# Substitutions in a nanobody against an ANTAR domain protein

The target is an ANTAR domain-containing protein from Pseudonocardiaceae.

Target sequence: MSEFEAELRNKVAEAERTLHEARQAGHDYEIHLHTARIRDLLDLATRHGIDTTGWIAAALLENSGTGC

Starting nanobody, numbered sequentially rather than by an antibody scheme: QLQLQESGPGLVKPSETLSLTCTVSGGSVSSFLYDWGWIRQPPGKGLEWIGHIYISGRAFYNPSLENRVTISVDTSKNQFSLKLSSVTAADTAVYYCARFSFGLSSSPLGAIDYRGQGTLVTVSS

In silico complex, binder last:
């Protein structure tokens, strides 16, 4: 696993924890912000040919990001 | 030894566009590890998050300002900028550029780990 891939995966994990905190606090705009951030980080990984399977639970994104 | 320095006009006429640039030294604006953006403090009031941007070019803006604000990055100059259109006296504030690390907090104001010295922008005829 490259240093870039490892750092990117760590950043996704960080954003997942941050999204979880925003959901527990009920802060709607932070939920939207961090959902969009996770999607963009996964997009970046995919554009670099990285398989992101299993990096984040799909259900986490469905609860916040559907329709946005 | 990361340093952030705001630059731009300190006086802007009502209805015109406020434009500021932040020059970054000791770090890179193109890193995906951090977000870069702007906060402000109107006289006698608390800090207000304006927005931030990261390496993908996606910007996140305070909903109260969203339709008037644009943040952009110039990686060749290691700079990022703020444009706030249609300003009024309510936009008079000290403006700070900042680096954001959301490992610190899920909220933008809680995620600031470095900021510049600030620059006063006055909106006046």
């Amino acid at each position: 696993m490259s240093e870039f891939e490892a750092e990117l995966r760590n950043k996704v994990a960080e954003a997942e924890r941050t999204l979880h905190e925003a959901r527990q606090a009920g802060h709607d705009y932070e939920i939207h912000l961090h959902t969009a951030r996770i999607r963009d980080l996964l997009d970046l990984a995919t554009r670099h040919g990285i398989d992101t399977t299993g990096w984040i639970a799909a259900a986490l994104l469905e609860n916040s990001g559907t329709g946005c | 030894q990361l340093q952030l320095q705001e630059s731009g006009p300190g006086l802007v006429k009502p209805s015109e566009t406020l434009s500021l640039t932040c020059t970054v030294s000791g770090g890179s604006v193109s890193s995906f590890l951090y977000d870069w953006g702007w906060i402000r403090q109107p006289p006698g009031k608390g800090l207000e998050w304006i927005g931030h941007i990261y390496i993908s070019g996606r910007a996140f803006y305070n909903p109260s300002l969203e339709n008037r604000v644009t943040i952009s990055v110039d990686t060749s100059k290691n700079q990022f900028s703020l444009k706030l259109s249609s300003v009024t006296a309510a936009d008079t504030a000290v403006y700070y550029c900042a680096r954001f690390s959301f490992g610190l907090s899920s909220s933008p104001l809680g995620a600031i780990d470095y900021r510049g010295q600030g620059t006063l922008v006055t909106v006046s005829s």

Nothing here has been measured: the structures and all effects on binding are computed predictions.

## Around target Arg37, His34 and Asp40

What happens when the starting nanobody, our first template, takes Asp35 to Ser and Ser56 to Ile? Asp35 forms a salt bridge with target Arg37, while Ser56 just grazes target Asp40.

Predicted affinity decreases, and the template stays. The variant cannot be placed reliably on the target. Losing the charge pair is a plausible cause, but the two substitutions cannot be judged separately.

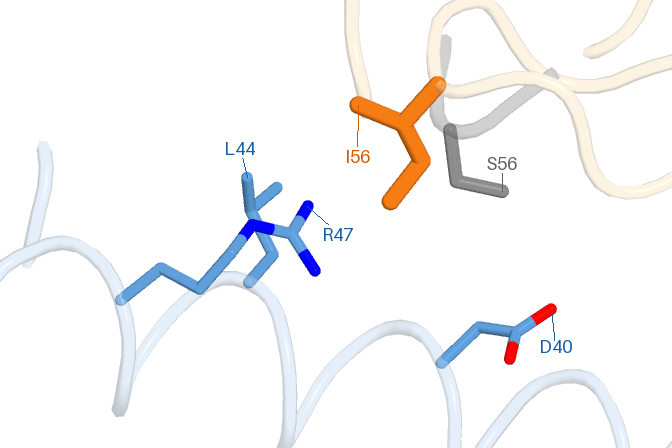
Ser56 to Ile, laid onto the template's pose, with the old side chain gray, the new one orange, and target Asp40, Leu44 and Arg47 blue. Here and below, any dashes link polar atoms that lie close in one sampled model; a bond that most other predictions lack is treated as absent in the text.

How does Phe102 to Lys fare in CDR3? The binder's ring rests against target His34, and its backbone hydrogen-bonds to target Thr18.

Predicted affinity decreases, so Phe102 remains. No dependable pose emerges, though a flexible, charged chain is probably a poor stand-in for a flat ring against histidine.

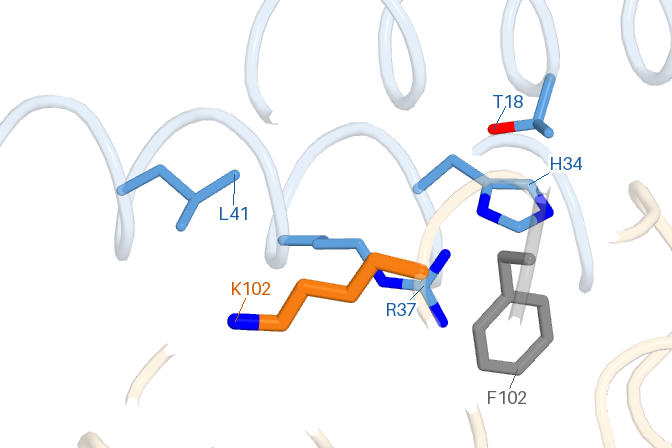
Phe102 to Lys, with target Thr18, His34, Arg37 and Leu41.

What about Tyr54 to Asp together with Ser107 to Arg? Binder Tyr54 lies against target Asp40, and Ser107 only brushes target Glu30.

The pair decreases predicted affinity and is dropped. Its contacts are uncertain. An aspartate beside target Asp40 could be repelled, but the arginine may be just as responsible.

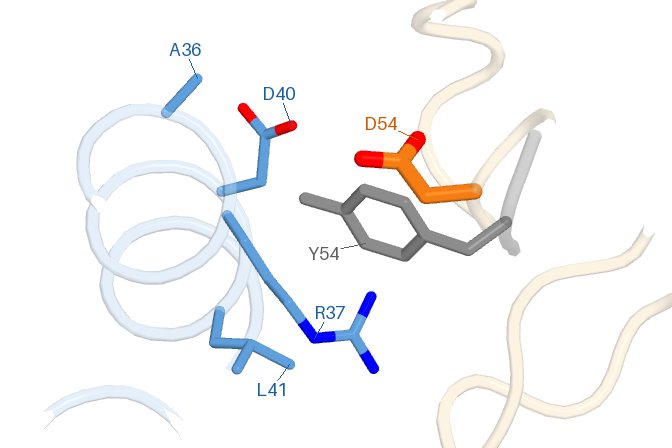
Tyr54 to Asp, with target Ala36, Arg37, Asp40 and Leu41.

Does Leu104 to Gly matter? This CDR3 leucine has no lasting contact with the target.

Predicted affinity is essentially unchanged, and the template keeps leucine. Glycine makes no stable contact either, which suggests that this side chain adds little to the interface.

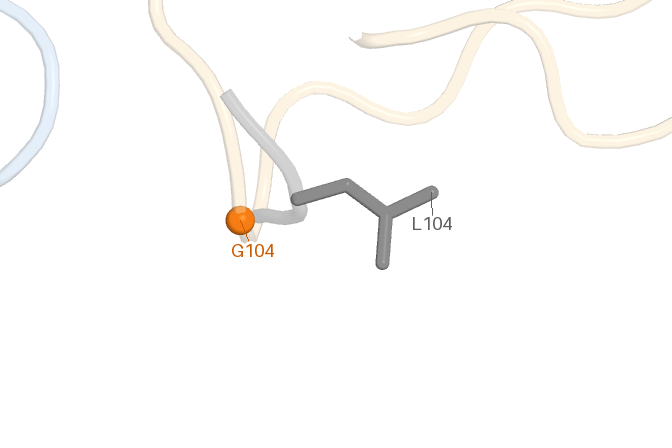
Leu104 to Gly, with no target residue near enough to be drawn.

What does Ser56 to Asp do? The serine, in CDR2, sits at the very edge of contact with target Asp40.

Predicted affinity increases, and this variant becomes the template. Asp56 places a negative charge near that of target Asp40, which would ordinarily be unfavorable. The contacts do not explain the gain.

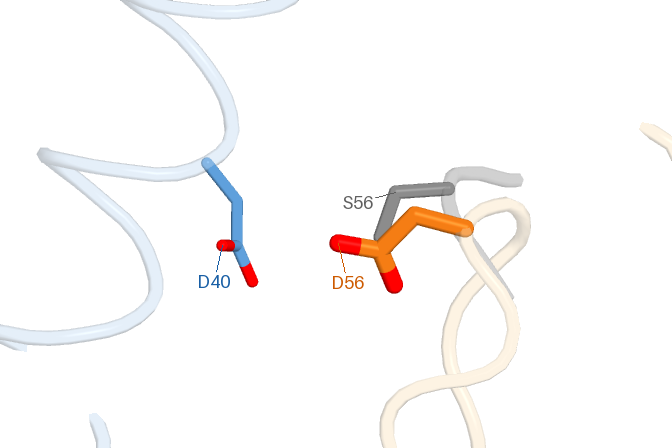
Ser56 to Asp, beside target Asp40.

What follows from Asp35 to Gly alone? This CDR1 aspartate is the salt-bridge partner of target Arg37.

Predicted affinity decreases sharply, and Asp35 stays. There is no trustworthy pose to inspect. Both serine and glycine remove the charge, so the salt bridge probably matters, although glycine may also loosen the binder's backbone.

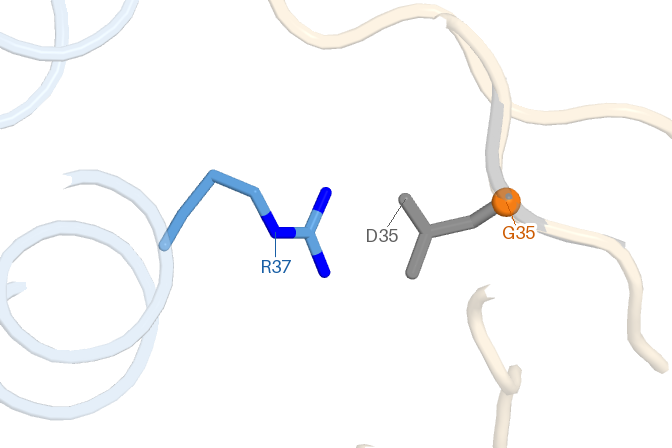
Asp35 to Gly, laid onto the template's pose, with target Arg37.

How does the binder respond to Ser106 to Gln? The CDR3 serine touches target Thr18, hydrogen-bonds to target Glu30, and bonds through its backbone to target His34.

A large decrease in predicted affinity leaves the template as it is. The variant's placement is uncertain, but the longer glutamine may not fit where the loop approaches the target so closely.

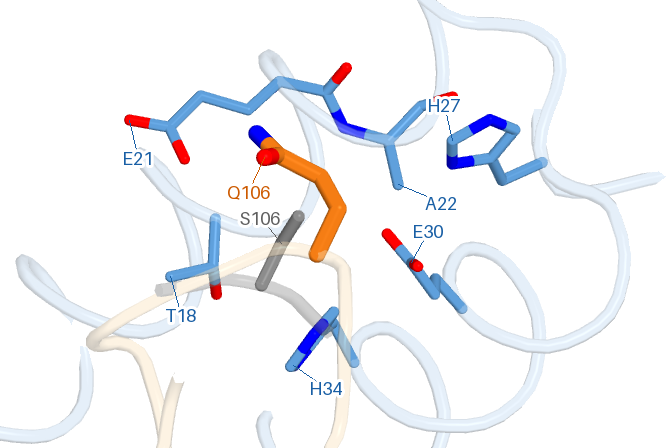
Ser106 to Gln, laid onto the template's pose, with target Thr18, Glu21, Ala22, Glu30 and His34.

What if Phe60 to Ile accompanies Phe102 to Ser? In this template, binder Phe60 lies against target Tyr29, His32, Leu33 and Ala36, while Phe102 meets target Leu33 and His34.

Predicted affinity decreases steeply, and both rings are retained. No reliable complex is modelled. Smaller side chains would probably cover less of this target helix, though neither substitution can be singled out.

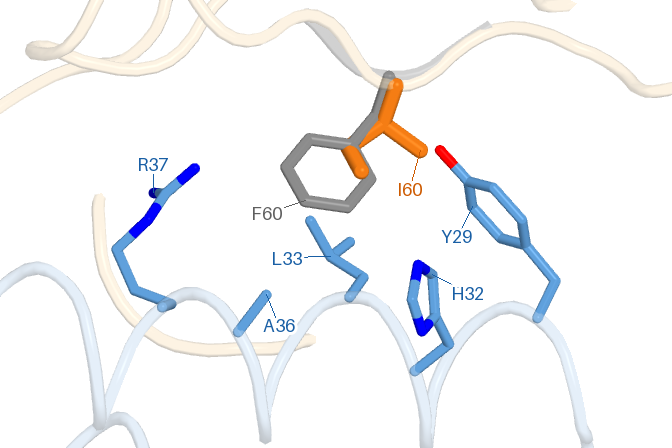
Phe60 to Ile, laid onto the template's pose, with target Tyr29, His32, Leu33, Ala36 and Arg37.

## Around target Lys11, Leu44 and Glu30

What comes of Ile55 to Phe with Ser101 to Asp? Neither of the original binder residues holds a steady contact with the target.

Predicted affinity increases greatly, and both substitutions enter the template. Phe55 reaches target Leu44, and Asp101 forms a salt bridge with target Lys11, despite lying near the like charge of target Glu14. Binder Phe32 also gains target Leu41, while binder Leu33 loses its packing against Lys11. Added hydrophobic contact and the new charge pair could both help, in unknown shares.

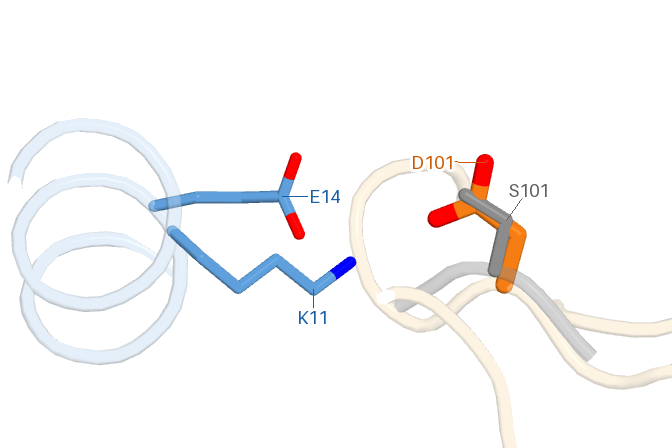
Ser101 to Asp, with target Lys11 and Glu14.

How do His52 to Val and Ser107 to Tyr compare with the template? Binder His52 hydrogen-bonds to target Tyr29 and touches target Leu33, while Ser107 skims target Glu30.

Together they decrease predicted affinity, so neither is kept. Val52 has no stable contact, and Tyr107 still hardly reaches Glu30. Binder Tyr54 gains contacts with target Leu33 and Ala36, but binder Ser106 loses its bond to Glu30. The lost hydrogen bonds may outweigh what is gained.

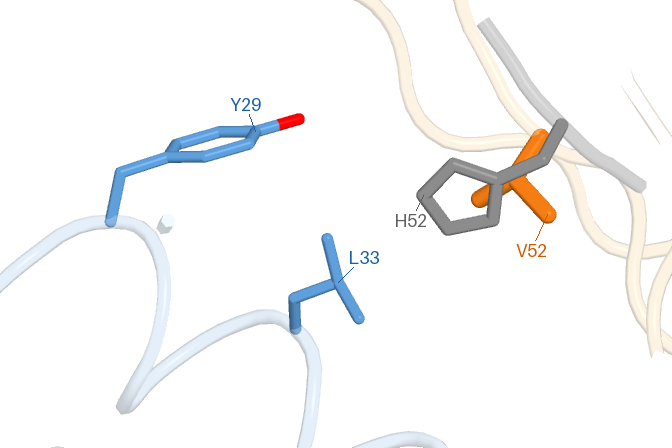
His52 to Val, with target Tyr29 and Leu33.

What is the effect of binder Leu33 to Tyr with Ser107 to Arg? The leucine's backbone hydrogen-bonds to target Lys11, and the serine makes only glancing contact with target Glu30.

Predicted affinity decreases sharply, and the template stands. Yet Tyr33 keeps the backbone bond and leans on Lys11, while Arg107 forms a salt bridge with Glu30 and a hydrogen bond to target His27. These added contacts do not account for the loss. Both variants carrying Arg107 lose ground, but neither isolates it.

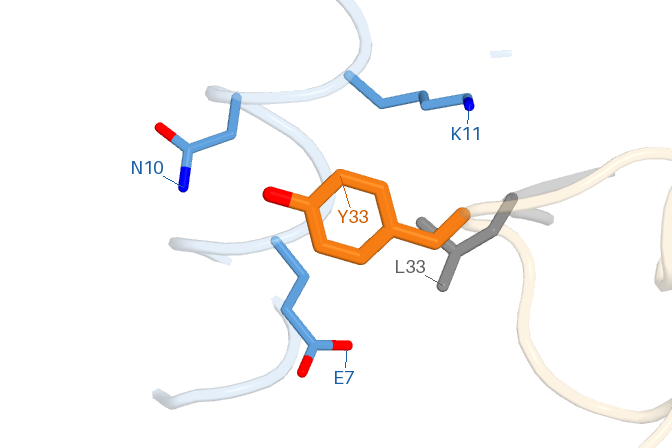
Binder Leu33 to Tyr, with target Glu7, Asn10 and Lys11.

## CDR2 at target Asp40 and CDR3 at target His34

What happens with Asp56 to Ser, a reversion, alongside Ser106 to Pro? Binder Asp56 sits near target Asp40. Ser106 touches target Thr18 and hydrogen-bonds to target Glu30 and, through its backbone, His34.

Predicted affinity increases, making this the new template. Ser56 now touches and hydrogen-bonds to Asp40. Pro106 gives up the Glu30 bond, keeps the backbone bond to His34, and settles against target Glu21 and Ala22. Binder Phe55 also gains target Asp40 and Leu41. Proline may both fit this surface and stiffen the loop, though this pair alone cannot assign the credit.

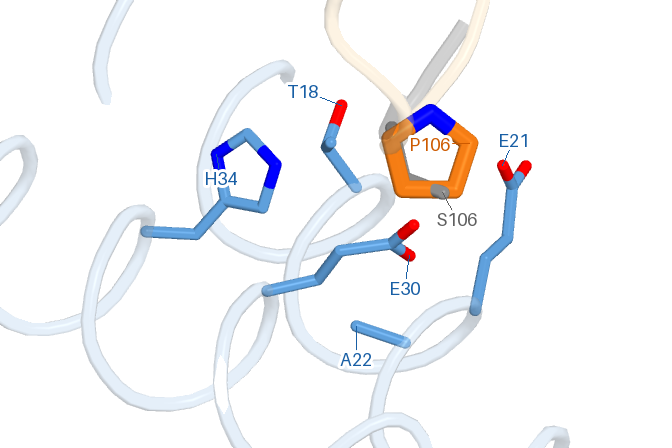
Ser106 to Pro, with target Thr18, Glu21, Ala22, Glu30 and His34.

Where do Tyr54 to Phe and Phe55 to Gly lead? Both binder rings lie against target Asp40 and Leu41, with Tyr54 also on target Arg37 and Phe55 on target Leu44.

The result is a large decrease in predicted affinity, and the pair is discarded. Phe54 retains Asp40 and Leu41, but Gly55 holds no contact, and binder Ser56 loses its hold on Asp40. Uncovering the two leucines seems the likelier cause, as the other substitution removes only a hydroxyl.

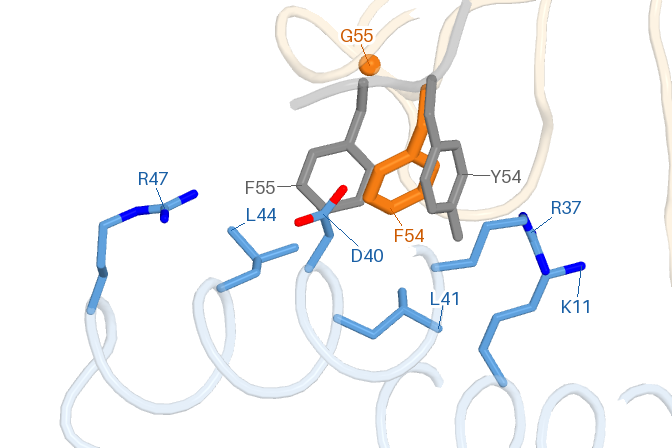
Tyr54 to Phe and Phe55 to Gly, with target Arg37, Asp40, Leu41 and Leu44.

How does Arg58 to Gln play out? The binder's arginine rests on target Ala36 and forms a salt bridge with target Asp40.

Predicted affinity decreases, so arginine stays. Gln58 hydrogen-bonds to Asp40 but no longer touches Ala36. A neutral amide probably cannot replace the attraction of a positive charge to this carboxylate.

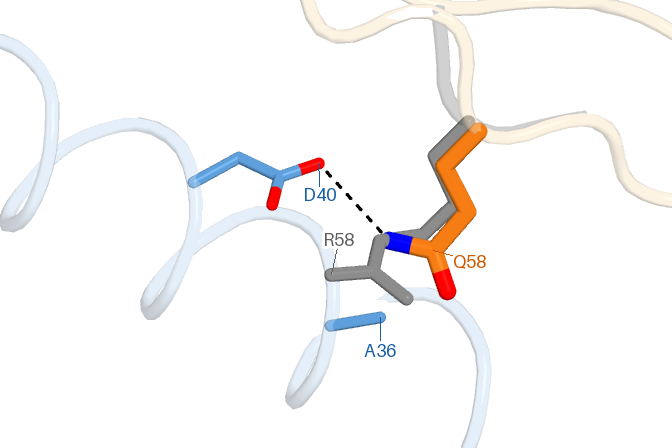
Arg58 to Gln, with target Ala36 and Asp40.

What does Pro106 to Ser do by itself? The proline lies against target Glu21 and Ala22, with its backbone bonded to target His34.

This reversion decreases predicted affinity, and proline is retained. Serine keeps Ala22 and His34 and regains the hydrogen bond to target Glu30, but loses Glu21. With binder Ser56 held constant, the comparison isolates a benefit from proline, plausibly through its packing and rigidity.

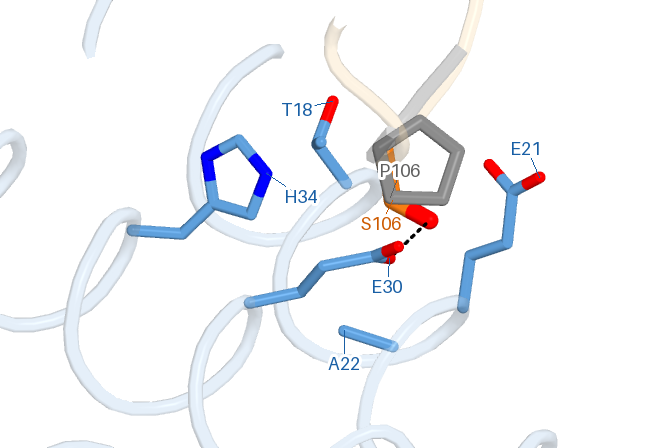
Pro106 to Ser, with target Thr18, Glu21, Ala22, Glu30 and His34.

And Tyr54 to Phe alone? The binder's tyrosine contacts target Arg37, Asp40 and Leu41.

Predicted affinity holds about level, and the template keeps tyrosine. Phenylalanine touches the same residues, so the hydroxyl appears dispensable. This points to Phe55 to Gly as the main source of the loss when the two were combined.

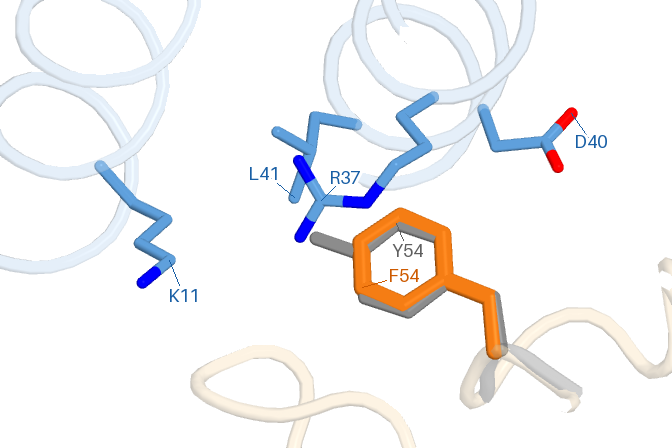
Tyr54 to Phe, with target Lys11, Arg37, Asp40 and Leu41.

What does Phe102 to Leu change? The binder's ring now sits against target His34 and Arg37, and its backbone bonds to target Thr18.

Predicted affinity decreases, and the substitution is set aside. Leucine keeps Arg37 but loses His34 and Thr18, while binder Asp35 and Phe60 stop packing against Arg37. The flat ring may fit this site better than a branched chain does.

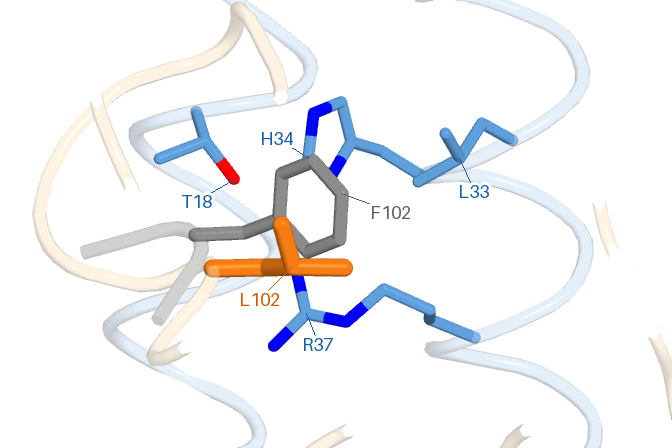
Phe102 to Leu, with target Thr18, Leu33, His34 and Arg37.

What if Phe102 to Leu is paired with Tyr54 to Ser? Binder Phe102 engages target Thr18, His34 and Arg37, and Tyr54 covers target Arg37, Asp40 and Leu41.

Predicted affinity is about the same as the template's, which stays in place. Ser54 scarcely reaches Asp40, and Leu102 again touches only Arg37. Elsewhere, binder Leu33 gains packing against target Lys11, and binder Pro106 against Thr18. Serine seems to offset the cost of leucine, perhaps through a small shift in pose, though its own contacts do not show how.

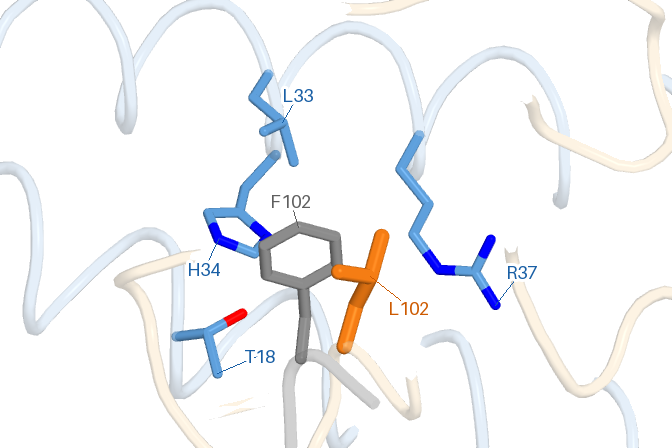
Phe102 to Leu in the paired variant, with target Thr18, Leu33, His34 and Arg37.

## The whole interface

The best design carries Ile55 to Phe, Ser101 to Asp and Ser106 to Pro, with position 56 back at serine. Its predicted affinity is far above that of the start, and its interface is modelled with confidence.

Final sequence: QLQLQESGPGLVKPSETLSLTCTVSGGSVSSFLYDWGWIRQPPGKGLEWIGHIYFSGRAFYNPSLENRVTISVDTSKNQFSLKLSSVTAADTAVYYCARFDFGLSPSPLGAIDYRGQGTLVTVSS

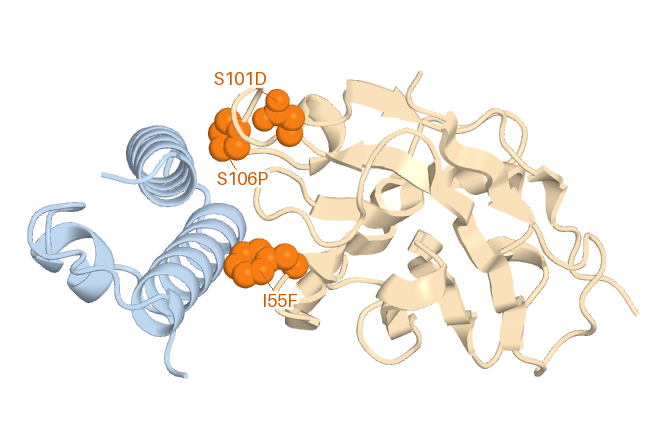
The final complex, with the target pale blue, the binder pale orange, and the side chains that differ from the start as orange spheres.

The predictions favor complementary charges: binder Asp35 against target Arg37, and binder Arg58 against target Asp40. Binder Asp101 against target Lys11 fits this pattern, though it is never tested alone.

They also favor rings against the target's helices: binder Phe55 over target Leu41 and Leu44, Phe102 against target His34 and Arg37, and a compact Pro106 beside target Glu21 and Ala22. Binder Phe32 and Phe60 make broad modelled contacts, but their individual contributions are untested. Position 54 accepts phenylalanine, or serine alongside Leu102, and position 104 accepts glycine.

The predictions argue against removing the charge at 35 or 58, stripping the side chain from 55, or placing lysine at 102 or glutamine at 106. Val52, Asp54 and bulky residues at 107 deserve caution, although they appear only in paired substitutions. Extra contacts alone do not guarantee an increase in predicted affinity.